# Design review: an antibody Fv against Bifidobacterium acylphosphatase

The starting design is an antibody Fv modelled with both chains set against loops of acylphosphatase from Bifidobacterium. All structures and binding effects here are computed rather than measured, and may be mistaken.

Target: MMSDEIIRVHAVVTGMVQGVGFRYFVVMKTRSIGGLSGWVRNRYDGSVEVEAQGPRGSVAQLISALKVGPRWSQVEHVQVREIPTEGDDGAGMGDGAGSKRGFRAGGGSRRAAEQADSFRVYPDA

Starting design: VH: QVQLVQSGAEVKKPGASVKVSCKAFGYTFTGHNIHWVRQAPGQGLEWVGWIYPGNGDTKYAQKFQGRVTMTRDTSISTAYMELSRLRSDDTAVYYCARIVQIGEYFGLDVWGQGTMVTVSS VL: DIQMTQSPSSVSASVGDRVTIACRASQDISKYLNWYQQRPGKAPQLLIYAASTLQSGVPSRFSGSGSGTDFTLTINSLQPEDFATYYCQQDYTSLLTFGGGTKLEIK

Predicted structure:
């Protein structure tokens, strides 16, 4: 049985993936799967970039969906890398030297999964 | 006042090429596909292909593969369609049209005025 | 390629009539079907998208229905400005295809 630990991934989708409704597709898939937070954007190199955080099984479902894409797309490759989680890890403290207030994310943070449904479309980069 | 404005009518001989321009106004040019659709005299609409101006990606109807090239110049918000090795049955009005996405649906919501291309010997 | 077949190819009608135009897809296209109106000498204009949703500014006498392979456009209480050619078009794939058109003529 797979672990339900909270993970965060960075995914880059290449192929014919812009101008085909990919970002809308990602937002709708994350709402359908549930328990995911993160963002999606177009890159100037023609790729679609996604960060997603949630239970390992939910993240795997999203990655599987990215490999298919919306009906107008032709996905060539999905490059995935696990990255540190974001969100409240119980410390409740930002650094004291002029940084923005925030929470330190630890691997497996359950609070990050509970902040799902905040999946956003970011400006192109 | 979203608008697409096309170049003027062209008269060509068989074997020549034609390049039609489509200048966009009033919206973010790089954010929407431009489709090209032609209509021979007295006939219906025929899809030629599309370009995504954001990255230059194209898709062409199989009938036009190898004869059509779609390009854009983002600095002047202009899309182009070039059709080579013209023959008399390429005589048509050529339209550019913008695709809009509404949820999961797409529609050609703004059309250019059309460019008549006449191919005759 | 998804082929779109319209019928009839032409229809004569009077102002005030109810007109129905049919469109059939060669495969299931769900609700990914648009309707366009083209007046003589003019570019087409989007009337309906998603099979049944009216584009902004389109009069309520126009309606669309259907899903899958069979679709209809209905014009209730035909007006003089409705004499035009009507095209269906699928957006199920990014390789768009149009129906052959239905010319609506004044009787």
């Amino acid at each position: 049985m797979m672990s339900d630990e909270i993970i965060r991934v960075h995914a880059v989708v290449t192929g014919m993936v812009q101008g085909v409704g990919f970002r809308y597709f990602v937002v709708m898939k994350t709402r359908s799967i549930g328990g995911l937070s993160g963002w999606v954007r177009n890159r100037y190199d023609g790729s679609v970039e996604v960060e997603a955080q949630g239970p390992r099984g939910s993240v795997a479902q999203l990655i599987s969906a990215l490999k298919v894409g919306p009906r107008w797309s032709q996905v060539e490759h999905v490059q995935v890398r696990e990255i540190p989680t974001e969100g409240d890890d119980g410390a409740g403290m930002g650094d004291g030297a002029g940084s923005k207030r925030g929470f330190r994310a630890g691997g497996g943070s359950r609070r990050a999964a509970e902040q799902a449904d905040s999946f956003r479309v970011y400006p192109d980069a | 006042q979203v608008q697409l404005v096309q170049s003027g009518a062209e008269v060509k001989k068989p074997g020549a090429s034609v390049k039609v321009s489509c200048k966009a106004f009033g919206y973010t040019f790089t954010g929407h596909n431009i489709h090209w659709v032609r209509q021979a005299p007295g006939q219906g609409l025929e899809w030629v292909g599309w370009i995504y101006p954001g990255n230059g990606d194209t898709k062409y109807a199989q009938k036009f593969q190898g004869r059509v090239t779609m390009t854009r110049d983002t600095s002047i918000s202009t899309a182009y369609m070039e059709l080579s090795r013209l023959r008399s049955d390429d005589t048509a009005v050529y339209y550019c049209a913008r695709i809009v996405q509404i949820g999961e649906y797409f529609g050609l919501d703004v059309w250019g005025q059309g460019t008549m291309v006449t191919v005759s010997s | 390629d998804i082929q779109m077949t319209q019928s009839p190819s032409s229809v004569s009608a009077s102002v005030g009539d109810r007109v129905t135009i049919a469109c059939r897809a060669s495969q299931d296209i769900s609700k990914y079907l648009n309707w366009y109106q083209q007046r003589p000498g003019k570019a087409p204009q989007l009337l309906i998208y998603a099979a049944s949703t009216l584009q902004s500014g389109v009069p309520s006498r126009f309606s669309g229905s259907g899903s899958g392979t069979d679709f209809t456009l209905t014009i209730n209480s035909l007006q003089p400005e409705d004499f035009a050619t009507y095209y269906c078009q699928q957006d199920y794939t990014s390789l768009l295809t149009f129906g052959g058109g239905t010319k609506l003529e004044i009787k």

Binder residues carry H: for the heavy chain or L: for the light chain, and target residues have no prefix. Numbering is sequential along each chain, without an antibody scheme.

CDR-H1 and CDR-H2 cover the target from Met16 to Gly19. H:Trp50 and H:Lys59 rest against Met16, H:Tyr52 lies over Gln18 and Gly19, H:Asn55 hydrogen-bonds to Gln18, and H:Asn33 to the Gly19 backbone.

CDR-H3 and the light chain gather around Arg71 and Trp72. L:Tyr32 lies against the arginine and L:Asp91 forms a salt bridge with it, while H:Ile99, H:Phe106, L:Ser94 and L:Leu96 surround the tryptophan. H:Glu104, L:Asp91, L:Tyr92 and L:Thr93 add backbone hydrogen bonds to this loop.

Each mutant is built on, and compared with, the best design so far, called the incumbent.

## 1. H:Gln101 to Val

This mutant takes H:Gln101 to Val in CDR-H3, and the predicted call is greatly reduced binding. The glutamine only grazes Gly21 and the helix residue Tyr24, yet with valine no reliable pose emerges. Such light contacts do not explain the loss, though a beta-branched residue may disturb the loop's shape.

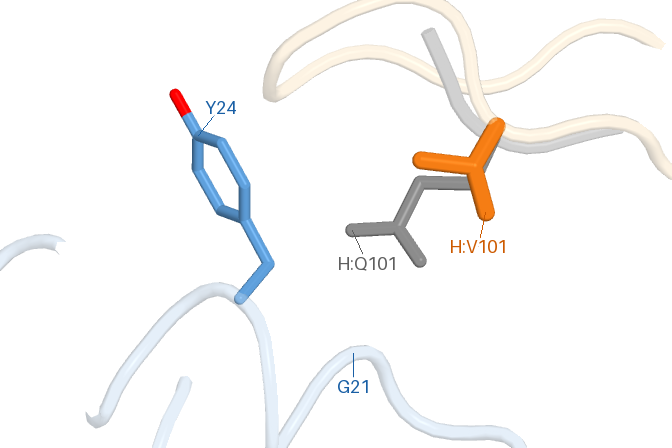
H:Gln101 to Val is overlaid on the incumbent's pose near Gly21 and Tyr24, with the old side chain gray, the new one orange and target residues blue. Here and below, any dashes link polar atoms that lie close in one sampled model; the text goes by what most predictions agree on, which may be fewer bonds.

## 2. H:Glu104 to Asp

For the H:Glu104 to Asp mutant, predicted affinity declines steeply. This CDR-H3 glutamate makes a backbone hydrogen bond with Arg71, whereas the mutant cannot be placed with confidence. Aspartate keeps the charge but is a methylene shorter, which suggests that reach or backbone preference matters here.

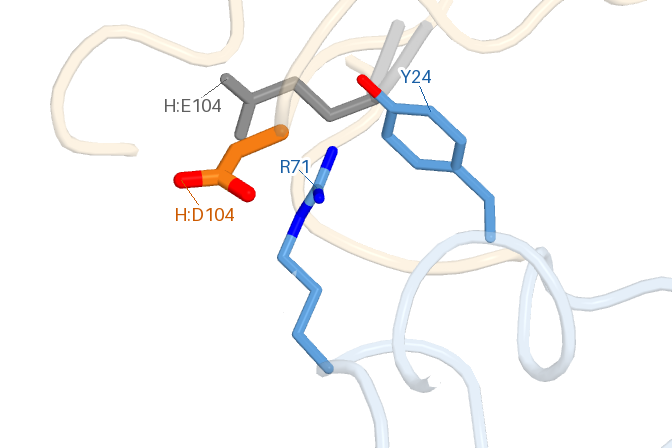
H:Glu104 to Asp is shown with Tyr24 and Arg71.

## 3. H:Asp57 to Tyr and H:Thr58 to Trp

With H:Asp57 to Tyr and H:Thr58 to Trp, the Fv is predicted to rank above the incumbent as a binder. Both original CDR-H2 residues merely brush Met16. The tyrosine now packs against it, while the tryptophan stays marginal. Elsewhere, L:Asp91 gains packing with Trp72 and H:Trp50 loses its packing with Met16. An aromatic ring plausibly suits methionine, but neither edit can take the credit alone. Both are carried forward.

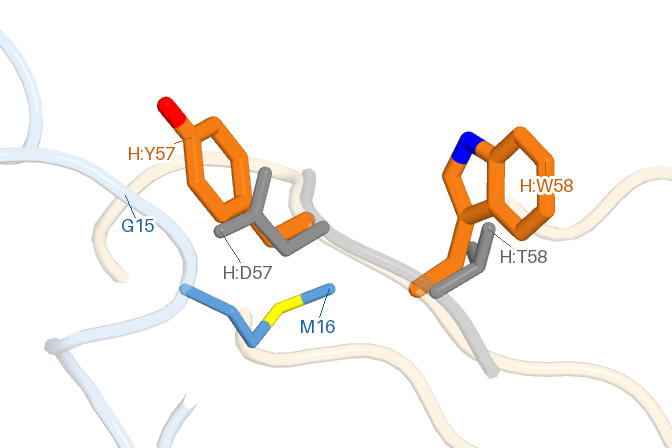
H:Asp57 to Tyr and H:Thr58 to Trp appear beside Gly15 and Met16.

## 4. H:Asn33 to Ser and L:Ser94 to Pro

Here H:Asn33 to Ser is paired with L:Ser94 to Pro, and the prediction is little change in binding. The shorter serine loses the hydrogen bond to the Gly19 backbone and hardly reaches that residue. Proline in CDR-L3 keeps the contact with Trp72, and H:Trp50 returns to Met16. The lost bond may be dispensable, or offset by the other changes. Neither edit is kept.

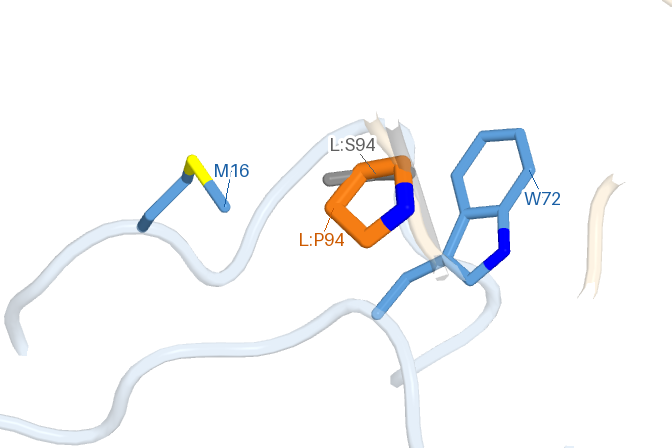
L:Ser94 to Pro is drawn with Met16 and Trp72.

## 5. H:Tyr52 to Thr and L:Ser94 to Val

For the mutant combining H:Tyr52 to Thr and L:Ser94 to Val, computed affinity falls sharply. In the incumbent, the tyrosine covers Gln18 and Gly19 and hydrogen-bonds to Asn42, while the serine meets Trp72. The mutant has no dependable pose. Threonine probably cannot span the surface the ring covers, although the valine could also be responsible.

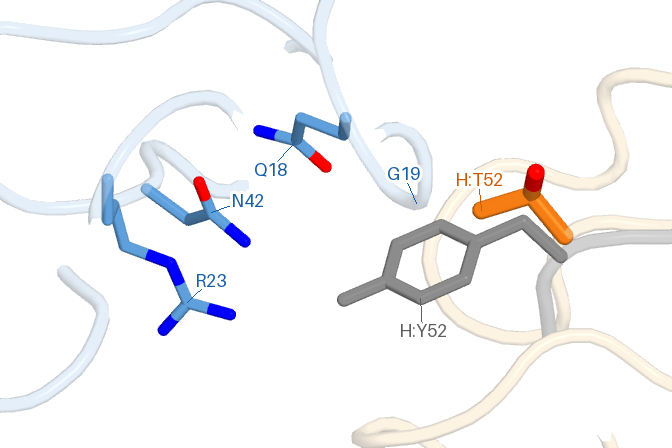
H:Tyr52 to Thr is overlaid on the incumbent's pose with Gln18, Gly19, Arg23 and Asn42.

## 6. H:Gly103 to Ala

With H:Gly103 to Ala, expected binding ranks alongside the incumbent's. The added methyl in CDR-H3 turns a glancing contact with Tyr24 into packing. There seems to be room for it but no clear benefit, and glycine stays.

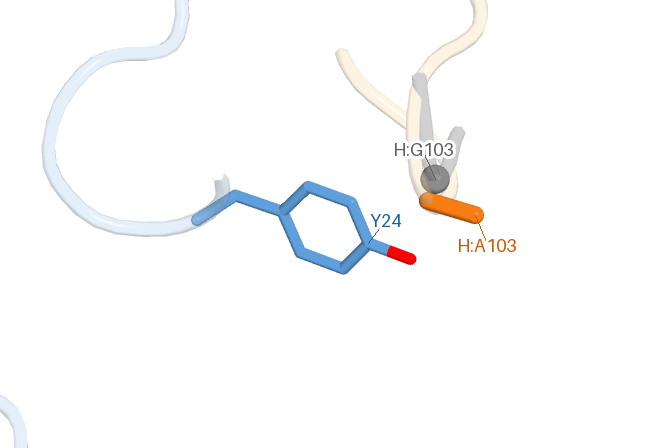
H:Gly103 to Ala is shown next to Tyr24.

## 7. H:Tyr57 to Gln

The edit is H:Tyr57 to Gln, and the predicted call is enhanced binding. Glutamine preserves the packing against Met16 and adds a hydrogen bond to the Gly15 backbone, while H:Trp50 regains Met16. A flexible side chain ending in an amide appears to suit this strand, meeting both its nonpolar side chain and its polar main chain. H:Gln57 joins H:Trp58 in the incumbent.

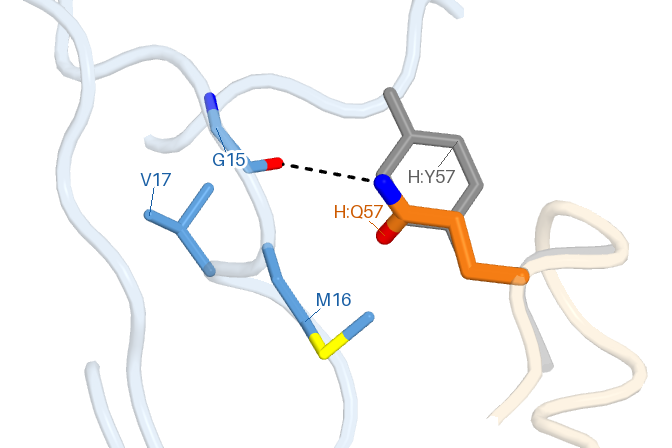
H:Tyr57 to Gln appears with Gly15, Met16 and Val17.

## 8. L:Ser94 to Pro

For L:Ser94 to Pro on its own, modelled affinity holds steady. Proline sits against Trp72 as serine does, in agreement with mutant 4, so the serine hydroxyl seems unnecessary for that contact. The incumbent is unchanged.

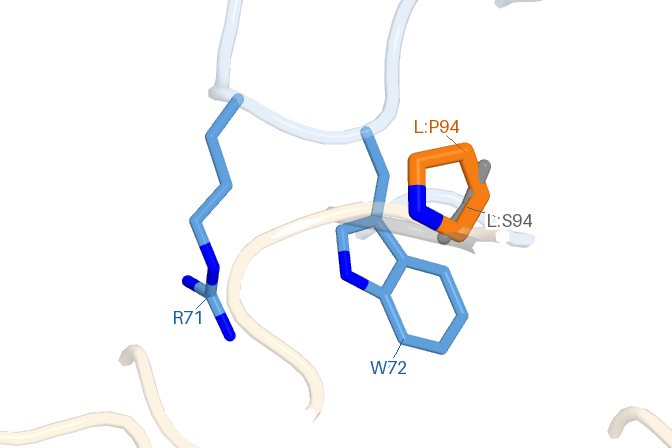
L:Ser94 to Pro is shown beside Arg71 and Trp72.

## 9. H:Gln57 to Asp

With H:Gln57 to Asp, which restores the starting residue, predicted binding ranks below the incumbent's. Aspartate still packs against Met16, but the hydrogen bond to Gly15 is gone. It is shorter and has no side-chain donor, supporting the inference that glutamine's advantage lies in reaching the target backbone. Glutamine stays.

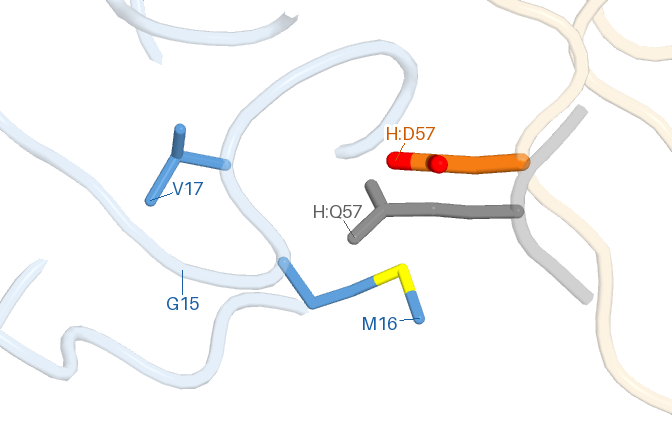
H:Gln57 to Asp is drawn with Gly15, Met16 and Val17.

## 10. L:Tyr32 to Glu

This mutant takes L:Tyr32 to Glu in CDR-L1, and the prediction is much weaker binding. The tyrosine lies along Arg71, and its replacement leaves the complex without a trustworthy pose. Glutamate could in principle pair with arginine, but it removes a broad packing surface and may be repelled by L:Asp91, which already holds that charge.

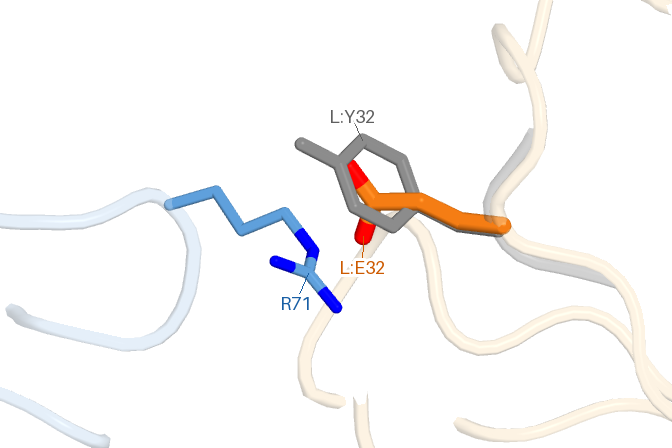
L:Tyr32 to Glu is overlaid on the incumbent's pose beside Arg71.

## 11. H:Phe106 to Tyr and L:Ser94 to Thr

For the mutant with H:Phe106 to Tyr and L:Ser94 to Thr, predicted affinity drops a long way. In the incumbent, the phenylalanine contacts Arg71 and Trp72, and the serine contacts Trp72. The mutant's placement is uncertain. An extra hydroxyl or methyl may be hard to accommodate around the tryptophan, but the effects of the edits cannot be separated.

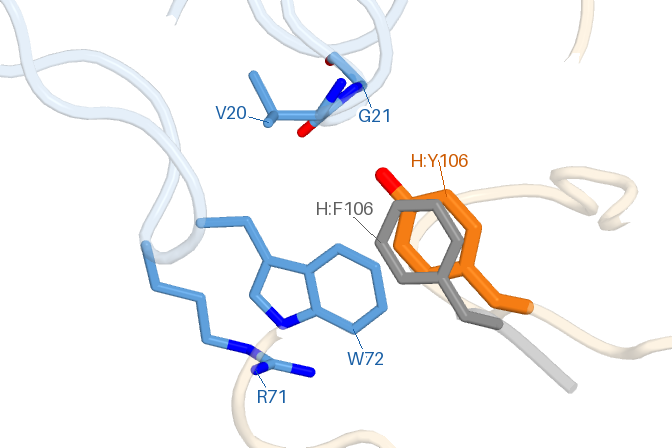
H:Phe106 to Tyr is shown with Val20, Gly21, Arg71 and Trp72.

## 12. H:Glu104 to Arg

With H:Glu104 to Arg, the Fv is expected to rank below the incumbent as a binder. The backbone hydrogen bond to Arg71 survives, but the packing that glutamate makes with Tyr24 in this incumbent is lost, as is the L:Thr93 backbone bond to Trp72. Reversing the charge costs less than shortening the side chain does in mutant 2, albeit on a different background, so charge alone is unlikely to explain the preference for glutamate.

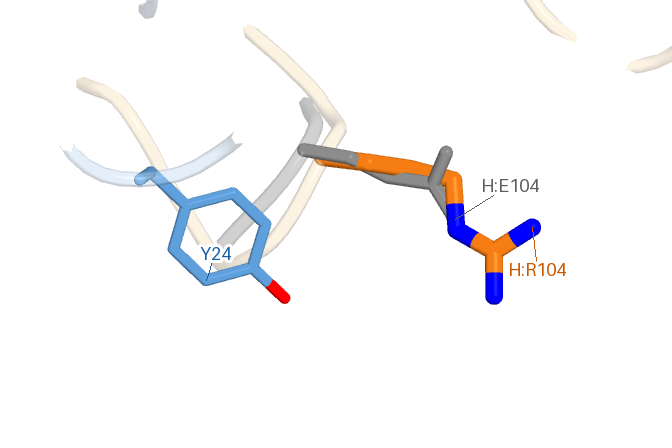
H:Glu104 to Arg appears next to Tyr24.

## 13. H:Asn33 to Gln

The edit is H:Asn33 to Gln in CDR-H1, and the predicted call is stronger binding. Glutamine keeps the hydrogen bond to the Gly19 backbone and also reaches Trp72. Elsewhere, H:Lys59 gains a hydrogen bond to Gln74, while L:Thr93 loses its backbone bond to Trp72. Since serine is tolerated in mutant 4, the gain plausibly comes from the extra length, which lets one residue engage both target loops. The edit is carried forward.

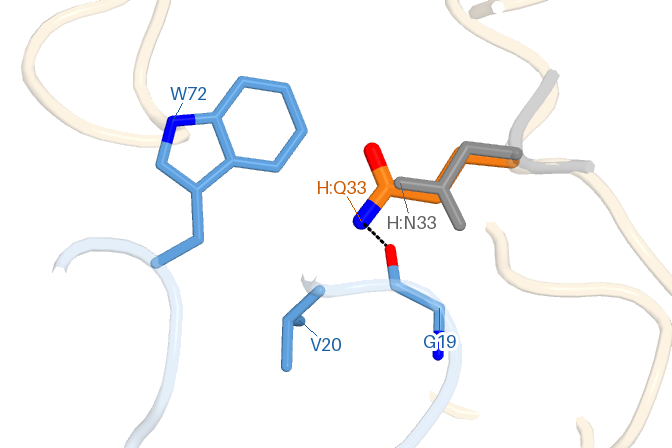
H:Asn33 to Gln is drawn with Gly19, Val20 and Trp72.

## 14. H:Tyr52 to Asn and L:Asp91 to Tyr

For the mutant pairing H:Tyr52 to Asn with L:Asp91 to Tyr, computed affinity declines severely. H:Asn52 trades the ring's cover of Gln18 and Gly19 for a hydrogen bond to the Gln18 backbone. L:Tyr91 retains the contacts with Trp72 but gives up the salt bridge and backbone bond to Arg71.

Although L:Tyr92 now leans on Arg71, that arginine also loses its bond to H:Glu104 and its packing with H:Phe106, and the bond from H:Lys59 to Gln74 disappears. A looser hold on Arg71 is a reasonable explanation, but either edit may contribute.

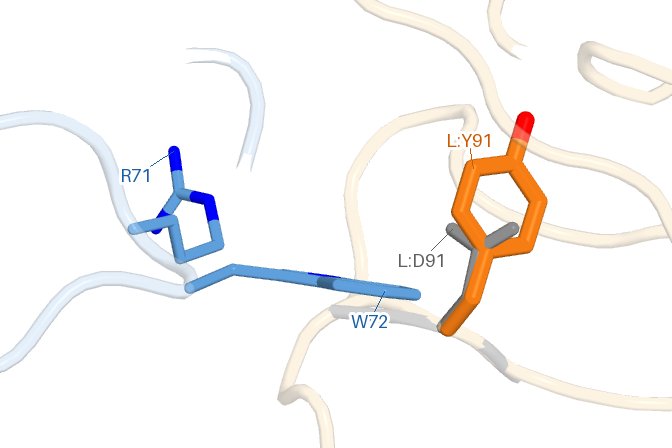
L:Asp91 to Tyr is shown with Arg71 and Trp72.

## 15. H:Phe106 to Asp

With H:Phe106 to Asp, modelled binding ranks far below the incumbent's. Aspartate forms a salt bridge with Arg71 in place of the ring's packing against Arg71 and Trp72, and H:Lys59 loses its bond to Gln74. The new charge pair apparently cannot repay the lost nonpolar contact and the cost of stripping water from a carboxylate.

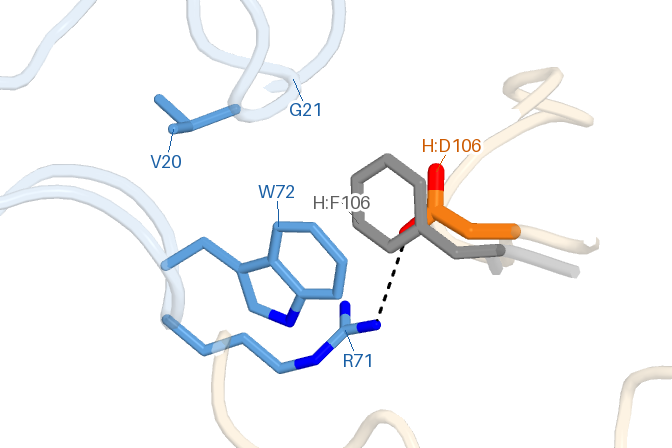
H:Phe106 to Asp appears among Val20, Gly21, Arg71 and Trp72.

## 16. H:Trp50 to Phe and L:Leu96 to Phe

This mutant combines H:Trp50 to Phe with L:Leu96 to Phe, and the prediction is essentially unchanged binding. The smaller H:Phe50 only skims Met16, while L:Phe96 packs against Trp72, which the incumbent's leucine scarcely reaches. H:Phe106 also loses its packing with Arg71. Gains and losses may cancel, or each may be minor. Neither edit is kept.

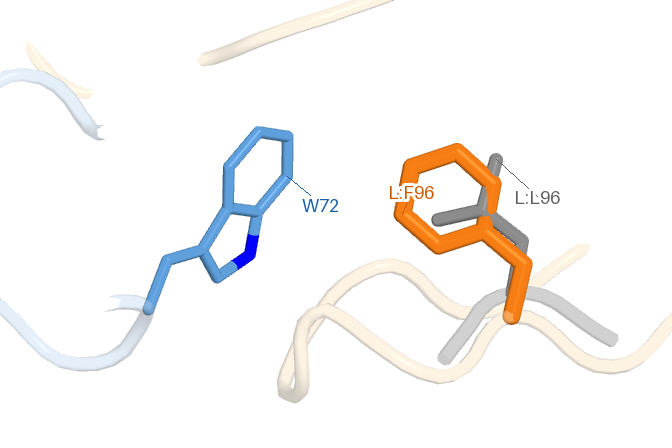
L:Leu96 to Phe is drawn beside Trp72.

## 17. H:Phe106 to Glu

For the H:Phe106 to Glu mutant, predicted affinity falls heavily. The ring that lies against Arg71 and Trp72 is removed, and no convincing pose results. Both acids fare badly here, which suggests that extra reach does not make a carboxylate a substitute for a nonpolar ring.

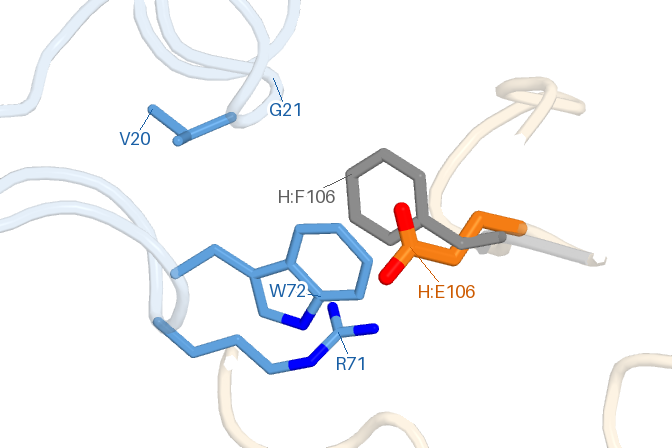
H:Phe106 to Glu is overlaid on the incumbent's pose with Val20, Gly21, Arg71 and Trp72.

## The resulting design

The best design is mutant 13, which differs from the start by H:Asn33 to Gln, H:Asp57 to Gln and H:Thr58 to Trp. It is predicted to bind far better than the starting Fv, and its interface is modelled with confidence.

Final design: VH: QVQLVQSGAEVKKPGASVKVSCKAFGYTFTGHQIHWVRQAPGQGLEWVGWIYPGNGQWKYAQKFQGRVTMTRDTSISTAYMELSRLRSDDTAVYYCARIVQIGEYFGLDVWGQGTMVTVSS VL: DIQMTQSPSSVSASVGDRVTIACRASQDISKYLNWYQQRPGKAPQLLIYAASTLQSGVPSRFSGSGSGTDFTLTINSLQPEDFATYYCQQDYTSLLTFGGGTKLEIK

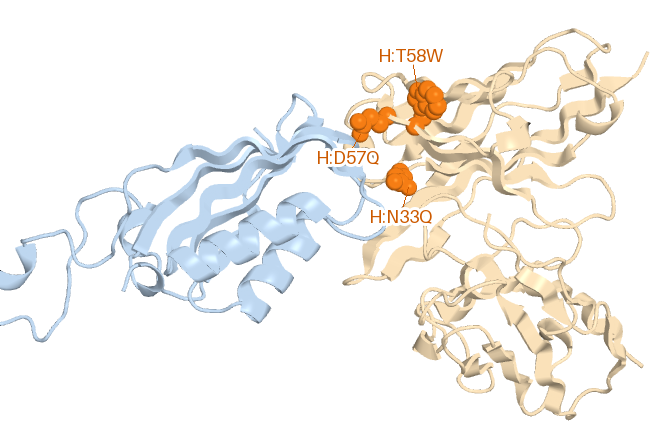
The whole final complex shows the target in pale blue and the binder in pale orange, with side chains that differ from the start as orange spheres.

## What this target wants from a binder

At Arg71 and Trp72, the predictions favor aromatic packing around the existing salt bridge. That means phenylalanine at H:106 and tyrosine at L:32, with acids avoided at both despite the nearby arginine. Aspartate at L:91 supplies the salt bridge, and tyrosine at H:52 covers Gln18 and Gly19 on the other loop. Both look worth keeping, though that evidence comes only from paired edits.

Along Gly15 to Gly19, the predictions favor neutral amides long enough to hydrogen-bond to the backbone while packing against a nearby side chain. H:Gln57 does this with Gly15 and Met16, and H:Gln33 with Gly19 and Trp72. The separate value of H:Trp58 is unknown.

In CDR-H3, the predictions favor retaining H:Gln101 over valine and H:Glu104 over aspartate or arginine, so neither sparse contact nor conserved charge makes an edit safe. Alanine at H:103, proline at L:94 and the paired phenylalanines at H:50 and L:96 are tolerated, but bring no predicted gain.